# Nanobody mutations against phosphoheptose isomerase

Target, phosphoheptose isomerase: MCRFTTINIMNNIFLIEKAIKESAEIKLKILENQAALSLIDIIAEEIASALKNGKKVLFCGNGGSAADAQHLAAELSGRFYFDREPLSAEALHVNTSFLTAVANDYSYSEVFSRLVKANGREGDVLVAISCSGNSLNILKAIETANNLKIITVGLAGQTGGKMRDACKYIIQVPSTDTPRIQESHILIGHIICEIIEKSMSKKP

Starting nanobody (both chains are numbered sequentially): EVQLVESGGGLVQAGGSLGLSCSASGLTSRTVMLGWYRQAPGKQREFVARITRKGRIKYADTVKGRFTISRDNAKNTVYLQMNSLKPEDTAVYYCSSLRSSQEFYWGQGTLVTVSS

In silico complex, binder last:
């Protein structure tokens, strides 16, 4: 009686607890995955090396992953923890005149690949964010980046979708639930930014 | 199919040196690093050293300055030179490779015993 009545009265509290617990459990799964940890370190080193060589980092995603893309670009081009020189990083969705023109004149599937063609250069890094790993405009950006010898890094969900085989590096968050995946994407992105910033800020 | 074969393990006195090698076959463009891990009895496997495809190297803090990882790309071989060995370095040493899709491959391991 009491337990059943408590659950009914506190239905939203149960949903809140479940979401928080699931988000934490996914992060613990990542922590226990030595391959994922090694790959995050290698990705951060790759990006830091590109930046040290005068290259830039491009970020793309849709919806919440577009928010992640510009958020992470700002951590590098602005600052994260350390006062240091700005790092060359941009999100590919932020010029809304470009975005609407390409979507109207060509297709929304082309918006990120077209900007990669215009602004991407060999040795740059593309960080492509798609929870499903199957977003067409993301896959086309990756294909274009690969053809230009841009280093491709994917952030995806459990299966990686088509990104799994298309990216040079991919992190597959162990979940099929988009909001839970995005919570881990921003965590991993912040970890990468912190490692990059420390690498770029240290004196010889 | 990735195959990793370690060699060079054995018994050595504290303060001594030992060189390990790992012959790798079946590596693809998806292989992002080669490395060495070790597992002492009753402990979890732990990171020792790794080298990426581009030659970037990292070491565990416990081995910095004593161990050197290197790679011969023409032979698909990775090496671990271990100097100033201590009894706590006693472990089975595993060669490893990491795929871009978060998969480790492991060799059979080679035992290194450091006697005091």
């Amino acid at each position: 009686m009491c337990r059943f009545t408590t659950i009914n009265i506190m239905n939203n509290i149960f949903l809140i607890e479940k979401a928080i617990k699931e988000s934490a459990e996914i992060k613990l799964k990542i922590l226990e995955n030595q391959a994922a940890l090694s790959l995050i370190d290698i990705i951060a080193e790759e990006i830091a090396s590109a930046l040290k060589n005068g290259k830039k980092v491009l970020f793309c995603g849709n919806g919440g992953s577009a928010a992640d893309a510009q958020h992470l670009a700002a951590e590098l081009s602005g600052r994260f923890y350390f006062d240091r020189e700005p790092l060359s990083a941009e999100a590919l969705h932020v010029n809304t005149s470009f975005l609407t023109a390409v979507a109207n004149d060509y297709s929304y599937s082309e918006v990120f690949s077209r900007l990669v063609k215009a602004n991407g250069r060999e040795g740059d890094v593309l960080v492509a964010i798609s929870c499903s790993g199957n977003s067409l405009n993301i896959l086309k950006a990756i294909e274009t980046a690969n053809n230009l010898k841009i280093i491709t890094v994917g952030l995806a969900g459990q299966t990686g979708g088509k990104m799994r085989d298309a990216c040079k590096y991919i992190i597959q968050v162990p979940s099929t639930d988009t909001p839970r995946i995005q919570e881990s994407h921003i965590l991993i992105g912040h970890i990468i930014c912190e490692i990059i910033e420390k690498s770029m800020s240290k004196k010889p | 199919e990735v195959q990793l074969v370690e060699s060079g393990g054995g018994l050595v006195q504290a303060g001594g040196s030992l060189g390990l090698s790992c012959s790798a076959s079946g590596l693809t463009s998806r292989t992002v690093m080669l490395g060495w891990y070790r597992q002492a009895p009753g402990k979890q496997r732990e990171f020792v050293a790794r080298i990426t495809r581009k030659g970037r190297i990292k070491y565990a803090d416990t081995v910095k300055g004593r161990f050197t990882i290197s790679r011969d790309n023409a032979k698909n071989t990775v090496y671990l030179q271990m100097n100033s060995l201590k009894p706590e370095d006693t472990a089975v040493y595993y060669c490893s490779s990491l795929r871009s899709s978060q998969e480790f491959y492991w060799g059979q391991g080679t035992l290194v015993t450091v006697s005091s």

All structures and binding effects described here are computed, and none has been measured.

Step 1. F104K is worth a look, because it is predicted to impair binding. In the binder's CDR3, Phe104 lies against target Gln34 and Ala35, whereas lysine reaches only Ala35. Contacts also shift elsewhere, but a flexible, charged chain probably covers this patch less well than a ring. The starting design remains the incumbent.

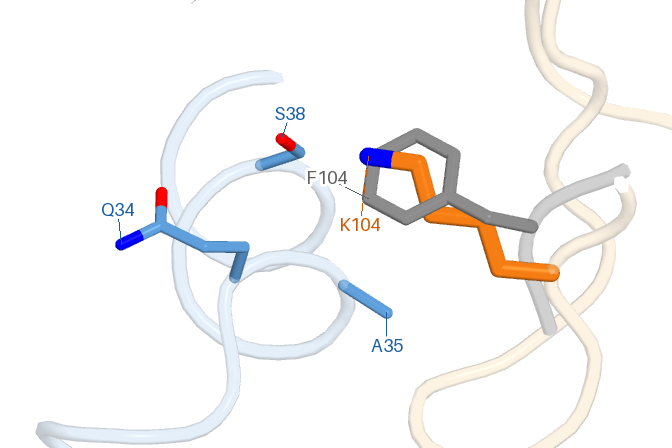
F104K beside target Gln34, Ala35 and Ser38, with the old side chain gray, the new one orange and target residues blue. The close-ups each come from a single predicted structure, whose polar contacts are dashed; the text follows the consensus of the predictions, so the two can differ.

Step 2. If S100N is made, the binder is expected to bind about equally well. CDR3 Ser100 hydrogen-bonds to the backbone of target Lys168 and pairs backbone to backbone with Ile170. Asparagine keeps these bonds, rests against Lys168 and also bonds to the target's Cys167 backbone. Binder Arg30 loses its bond to target Arg164, perhaps offsetting the gain. The incumbent stays.

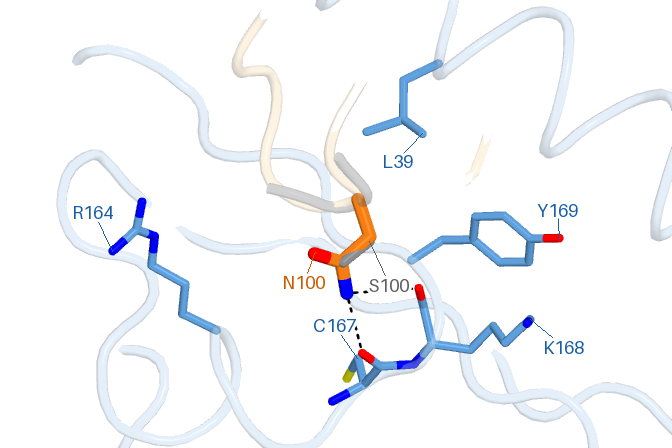
S100N with target Arg164, Cys167 and Lys168.

Step 3. In predicted binding, R30K puts the binder on par with the incumbent and is not kept. Arg30 in CDR1 hydrogen-bonds to the backbone of target Arg164, Asp165 and Cys167. Lysine retains the Asp165 and Cys167 bonds but gives up the Arg164 bond and the packing on Asp165, which appear dispensable.

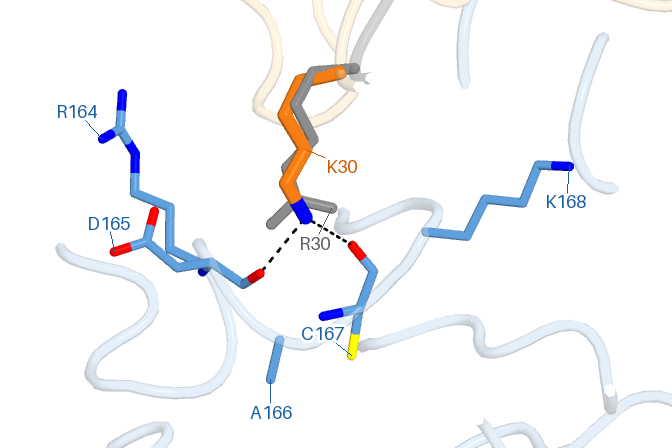
R30K near target Arg164, Asp165 and Cys167.

Step 4. K58Y yields a binder that, as modelled, grips the target far less firmly than the incumbent. Lys58 in CDR2 forms a salt bridge with target Asp41, which tyrosine touches but cannot pair with by charge. Binder Arg50 and Arg56 also lose their salt bridges to target Glu45 and Glu46, respectively, suggesting that the ring unsettles a wider charged network. The mutation is dropped.

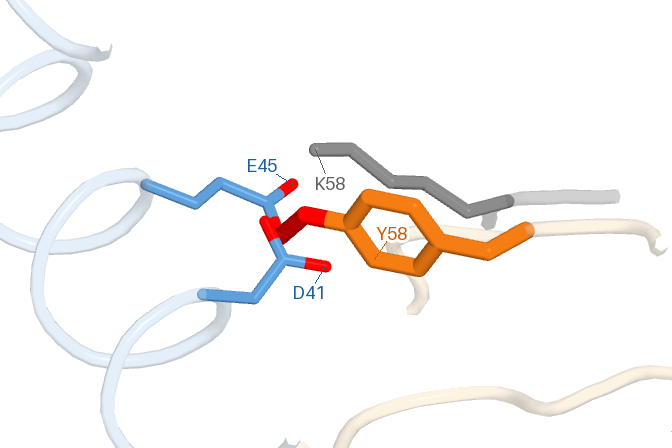
K58Y facing target Asp41 and Glu45.

Step 5. According to the prediction, the K54D variant binds no differently from the incumbent, which stays. CDR2 Lys54 forms a salt bridge with target Glu46. Aspartate faces that residue with like charge but pairs with target Lys168 instead. With opposite charges within reach, the position seems able to trade partners.

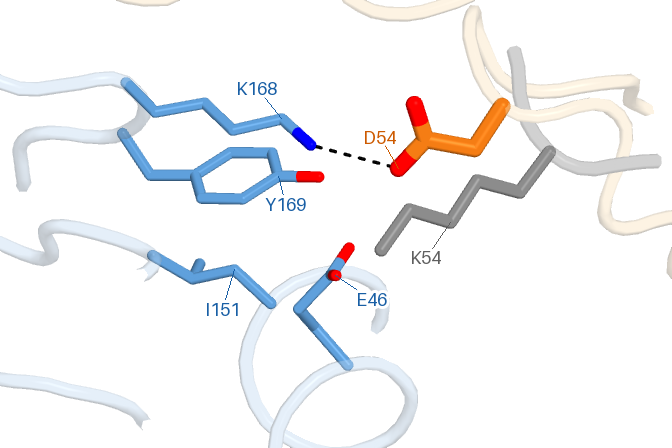
K54D with target Glu46 and Lys168.

Step 6. Q102L merits a look, because it greatly impairs computed binding. CDR3 Gln102 sits against target Ala36, Leu39 and Ile171 and hydrogen-bonds to the Gln172 backbone. Leucine touches all these residues but cannot make the bond. Either that loss or a poor fit of the branched side chain could be responsible. The incumbent stands.

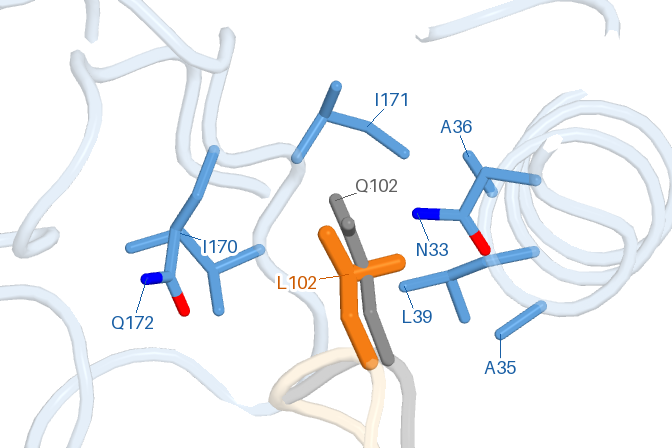
Q102L among target Ala36, Leu39, Ile171 and Gln172.

Step 7. If L98Y and S101A are made together, the binder is predicted to bind far worse. In the incumbent's CDR3, Leu98 rests on target Ala35, Ser38 and Leu39, and Ser101 on target Arg164. The variant cannot be placed reliably on the target, so its contacts are unknown, and this step cannot separate the mutations. Neither is kept.

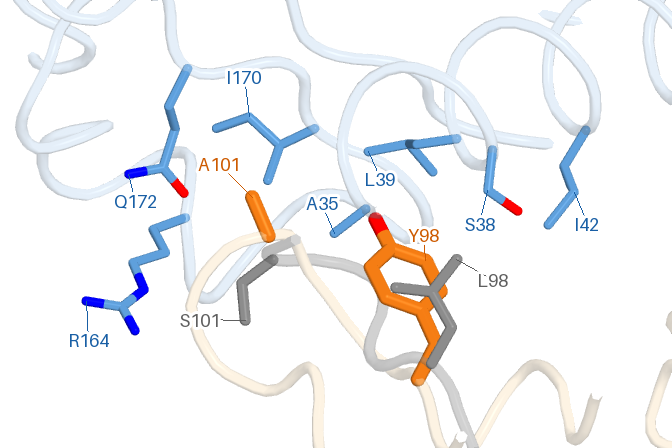
L98Y and S101A with target Ala35, Ser38, Leu39 and Arg164.

Step 8. In predicted binding, S100N with S101T makes the binder superior to the incumbent. Binder Asn100 repeats its contacts from step 2, while Thr101 keeps serine's contact with target Arg164 and adds packing on Ile170. Since S100N alone was neutral, threonine's extra methyl group plausibly makes the difference, though it may need Asn100 beside it. This variant becomes the incumbent.

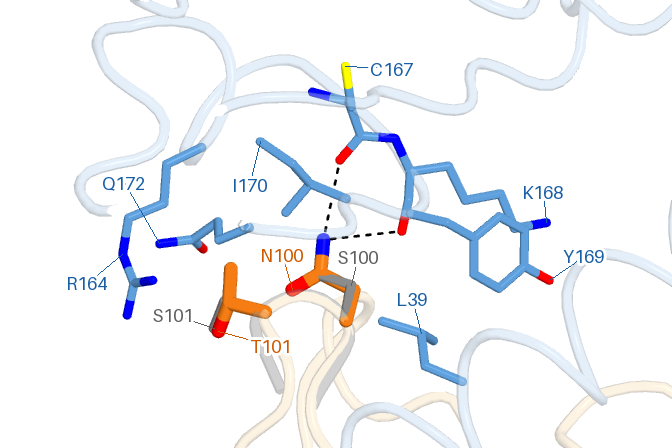
S100N and S101T along target Arg164, Cys167, Lys168 and Ile170.

Step 9. L98Y, now on its own, yields a binder expected to grip far less firmly than the incumbent, and is discarded. Again no reliable binding arrangement emerges. The large ring probably does not fit where leucine meets the target helix at Ala35, Ser38 and Leu39, which could also account for step 7.

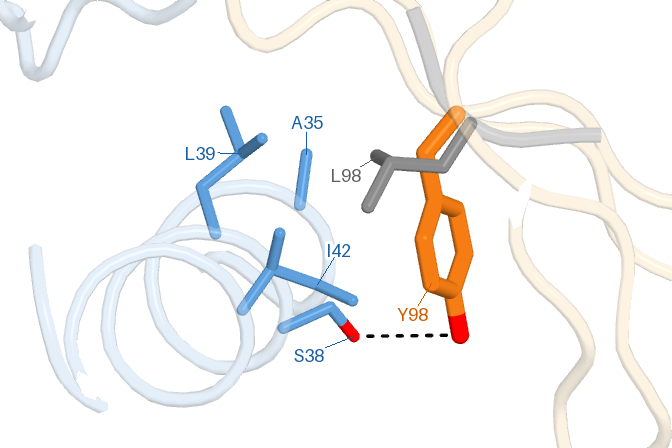
L98Y at target Ala35, Ser38 and Leu39.

Step 10. According to the prediction, the Q102A variant binds better than the incumbent and replaces it. Alanine gives up glutamine's contacts with target Ile171 and Gln172, hydrogen bond included, and lies against Ala35, Ala36 and Leu39. That bond is therefore unlikely to explain step 6 by itself. More probably, a methyl group settles against this nonpolar helix surface, which flexible glutamine tolerates and branched leucine crowds.

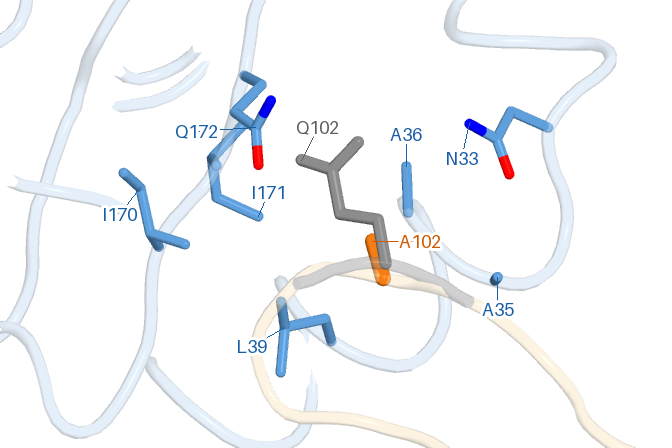
Q102A with target Ala35, Ala36, Leu39, Ile171 and Gln172.

Step 11. F104R is of interest because it lowers predicted affinity. Arginine keeps the binder's contact with target Ala35 and adds a hydrogen bond to Ser38, but loses the packing on Gln34. Lysine lost the same contact, so the ring's coverage seems worth more than a new polar bond. Phe104 stays.

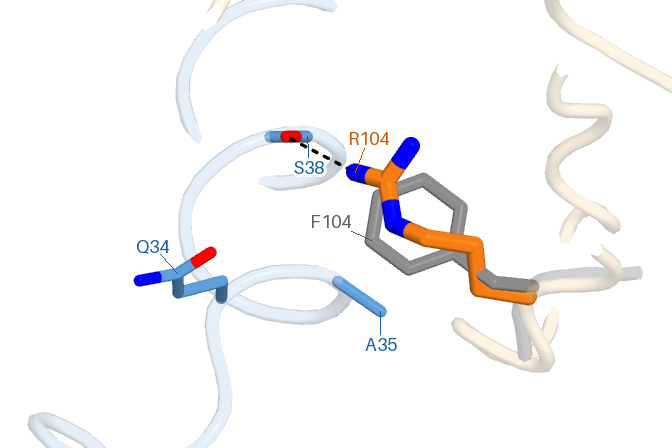
F104R beside target Gln34, Ala35 and Ser38.

Step 12. If K58N is made, the binder is expected to bind worse. The short, neutral side chain loses the salt bridge to target Asp41 and only grazes Glu45, while binder Arg56 again loses its bridge to target Glu46. Together with step 4, this suggests that the acidic patch needs a positive charge here. Lys58 stays.

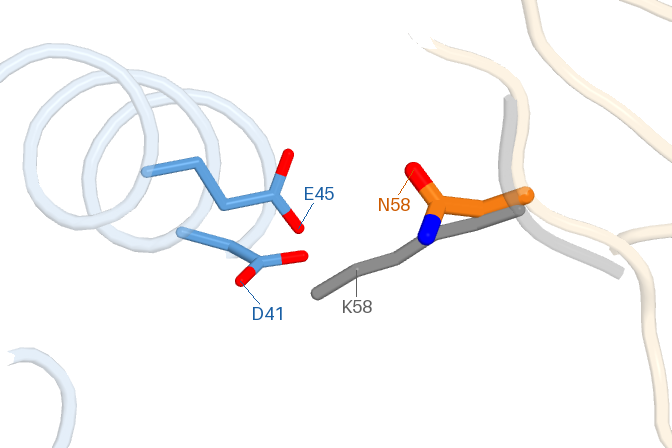
K58N facing target Asp41 and Glu45.

Step 13. In modelled binding, M33A makes the binder superior to the incumbent and is carried forward. CDR1 Met33 lies against target Ile42, which alanine hardly reaches. Binder Arg50 now packs on Ile42, however, and the backbone of framework Arg45 hydrogen-bonds to target Gln34. Removing bulk may let the neighboring residues settle closer.

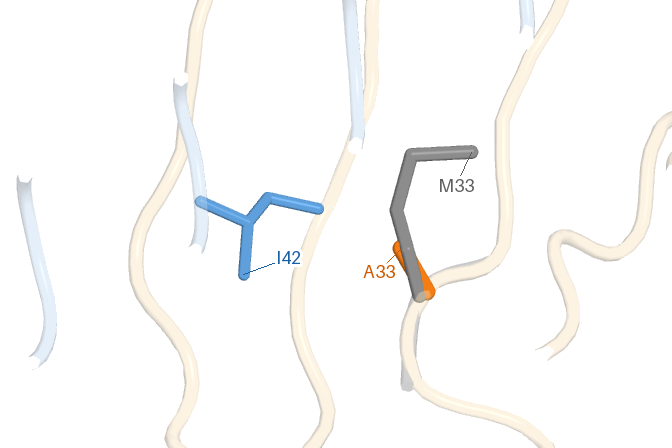
M33A next to target Ile42.

Step 14. E103T yields a binder computed to grip just as firmly as the incumbent, and is not adopted. CDR3 Glu103 forms a salt bridge with target Arg164, whereas threonine merely brushes target Ala35. Binder Arg99 no longer sits near the like-charged Arg164, and framework Tyr37 gains contact with target Gln34, which may compensate.

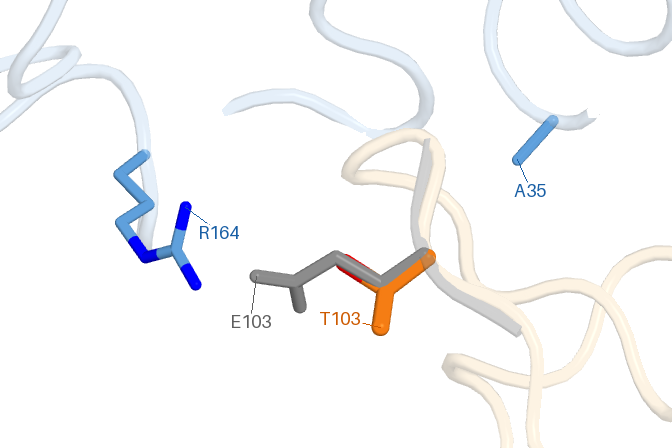
E103T with target Ala35 and Arg164.

Step 15. According to the prediction, the variant with K54E and R99S binds no differently from the incumbent, which stays. Binder Glu54 swaps target Glu46 for Lys168 as its salt-bridge partner, much as aspartate did. CDR3 Ser99 removes the like-charge pairing with target Arg164 and scarcely touches Leu39. Both mutations may be neutral, or their effects may cancel.

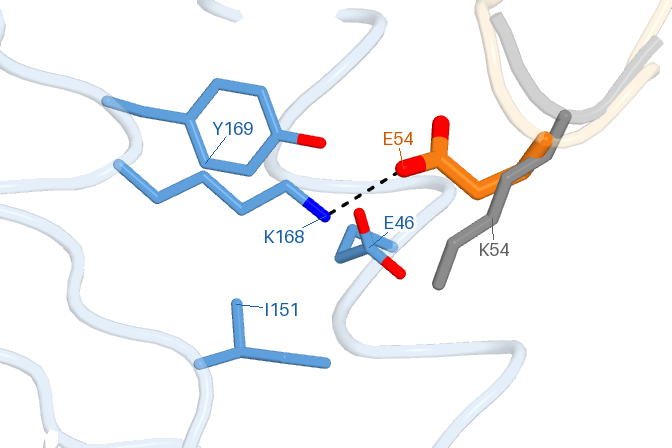
K54E with target Glu46 and Lys168.

Step 16. R50Q with L98V deserves a look, because the pair greatly impairs predicted binding. CDR2 Arg50 forms salt bridges with target Asp41 and Glu45 and covers Ile42; glutamine offers only a hydrogen bond to Ser38. At binder position 98, valine hardly reaches target Ala35 and Ser38, where leucine rested. Either loss could matter, and neither mutation is kept.

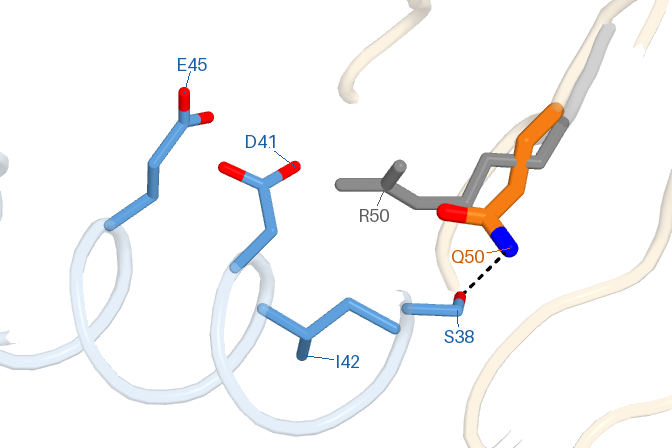
R50Q near target Ser38, Asp41, Ile42 and Glu45.

The best design overall comes from step 13 and carries M33A, S100N, S101T and Q102A. Its modelled interface is confident, and it is predicted to bind far better than the starting nanobody.

Final sequence: EVQLVESGGGLVQAGGSLGLSCSASGLTSRTVALGWYRQAPGKQREFVARITRKGRIKYADTVKGRFTISRDNAKNTVYLQMNSLKPEDTAVYYCSSLRNTAEFYWGQGTLVTVSS

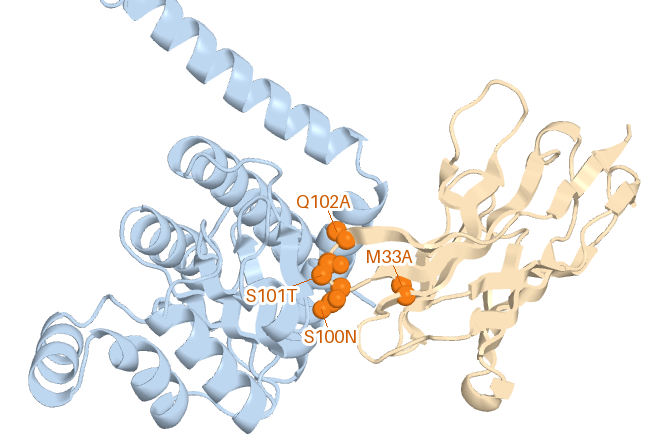
The final complex, with the target pale blue, the binder pale orange and side chains that differ from the start as orange spheres.

Against this target, the predictions favor positive charge facing Asp41 and Glu45, supplied by binder Lys58 and probably Arg50, whose replacement was tried only in combination. Along the target helix from Gln34 to Leu39, they favor nonpolar binder side chains of matching size: leucine at 98, alanine at 102 and phenylalanine at 104. Binder Asn100 and Thr101 together suit the target's Cys167 to Ile170 stretch, and a small residue at binder position 33 is preferred opposite target Ile42.

The binder has latitude elsewhere, accepting lysine at 30, either charge at 54 and threonine at 103. The predictions argue against tyrosine at 98, leucine at 102, lysine or arginine at 104, and removing the charge at 58.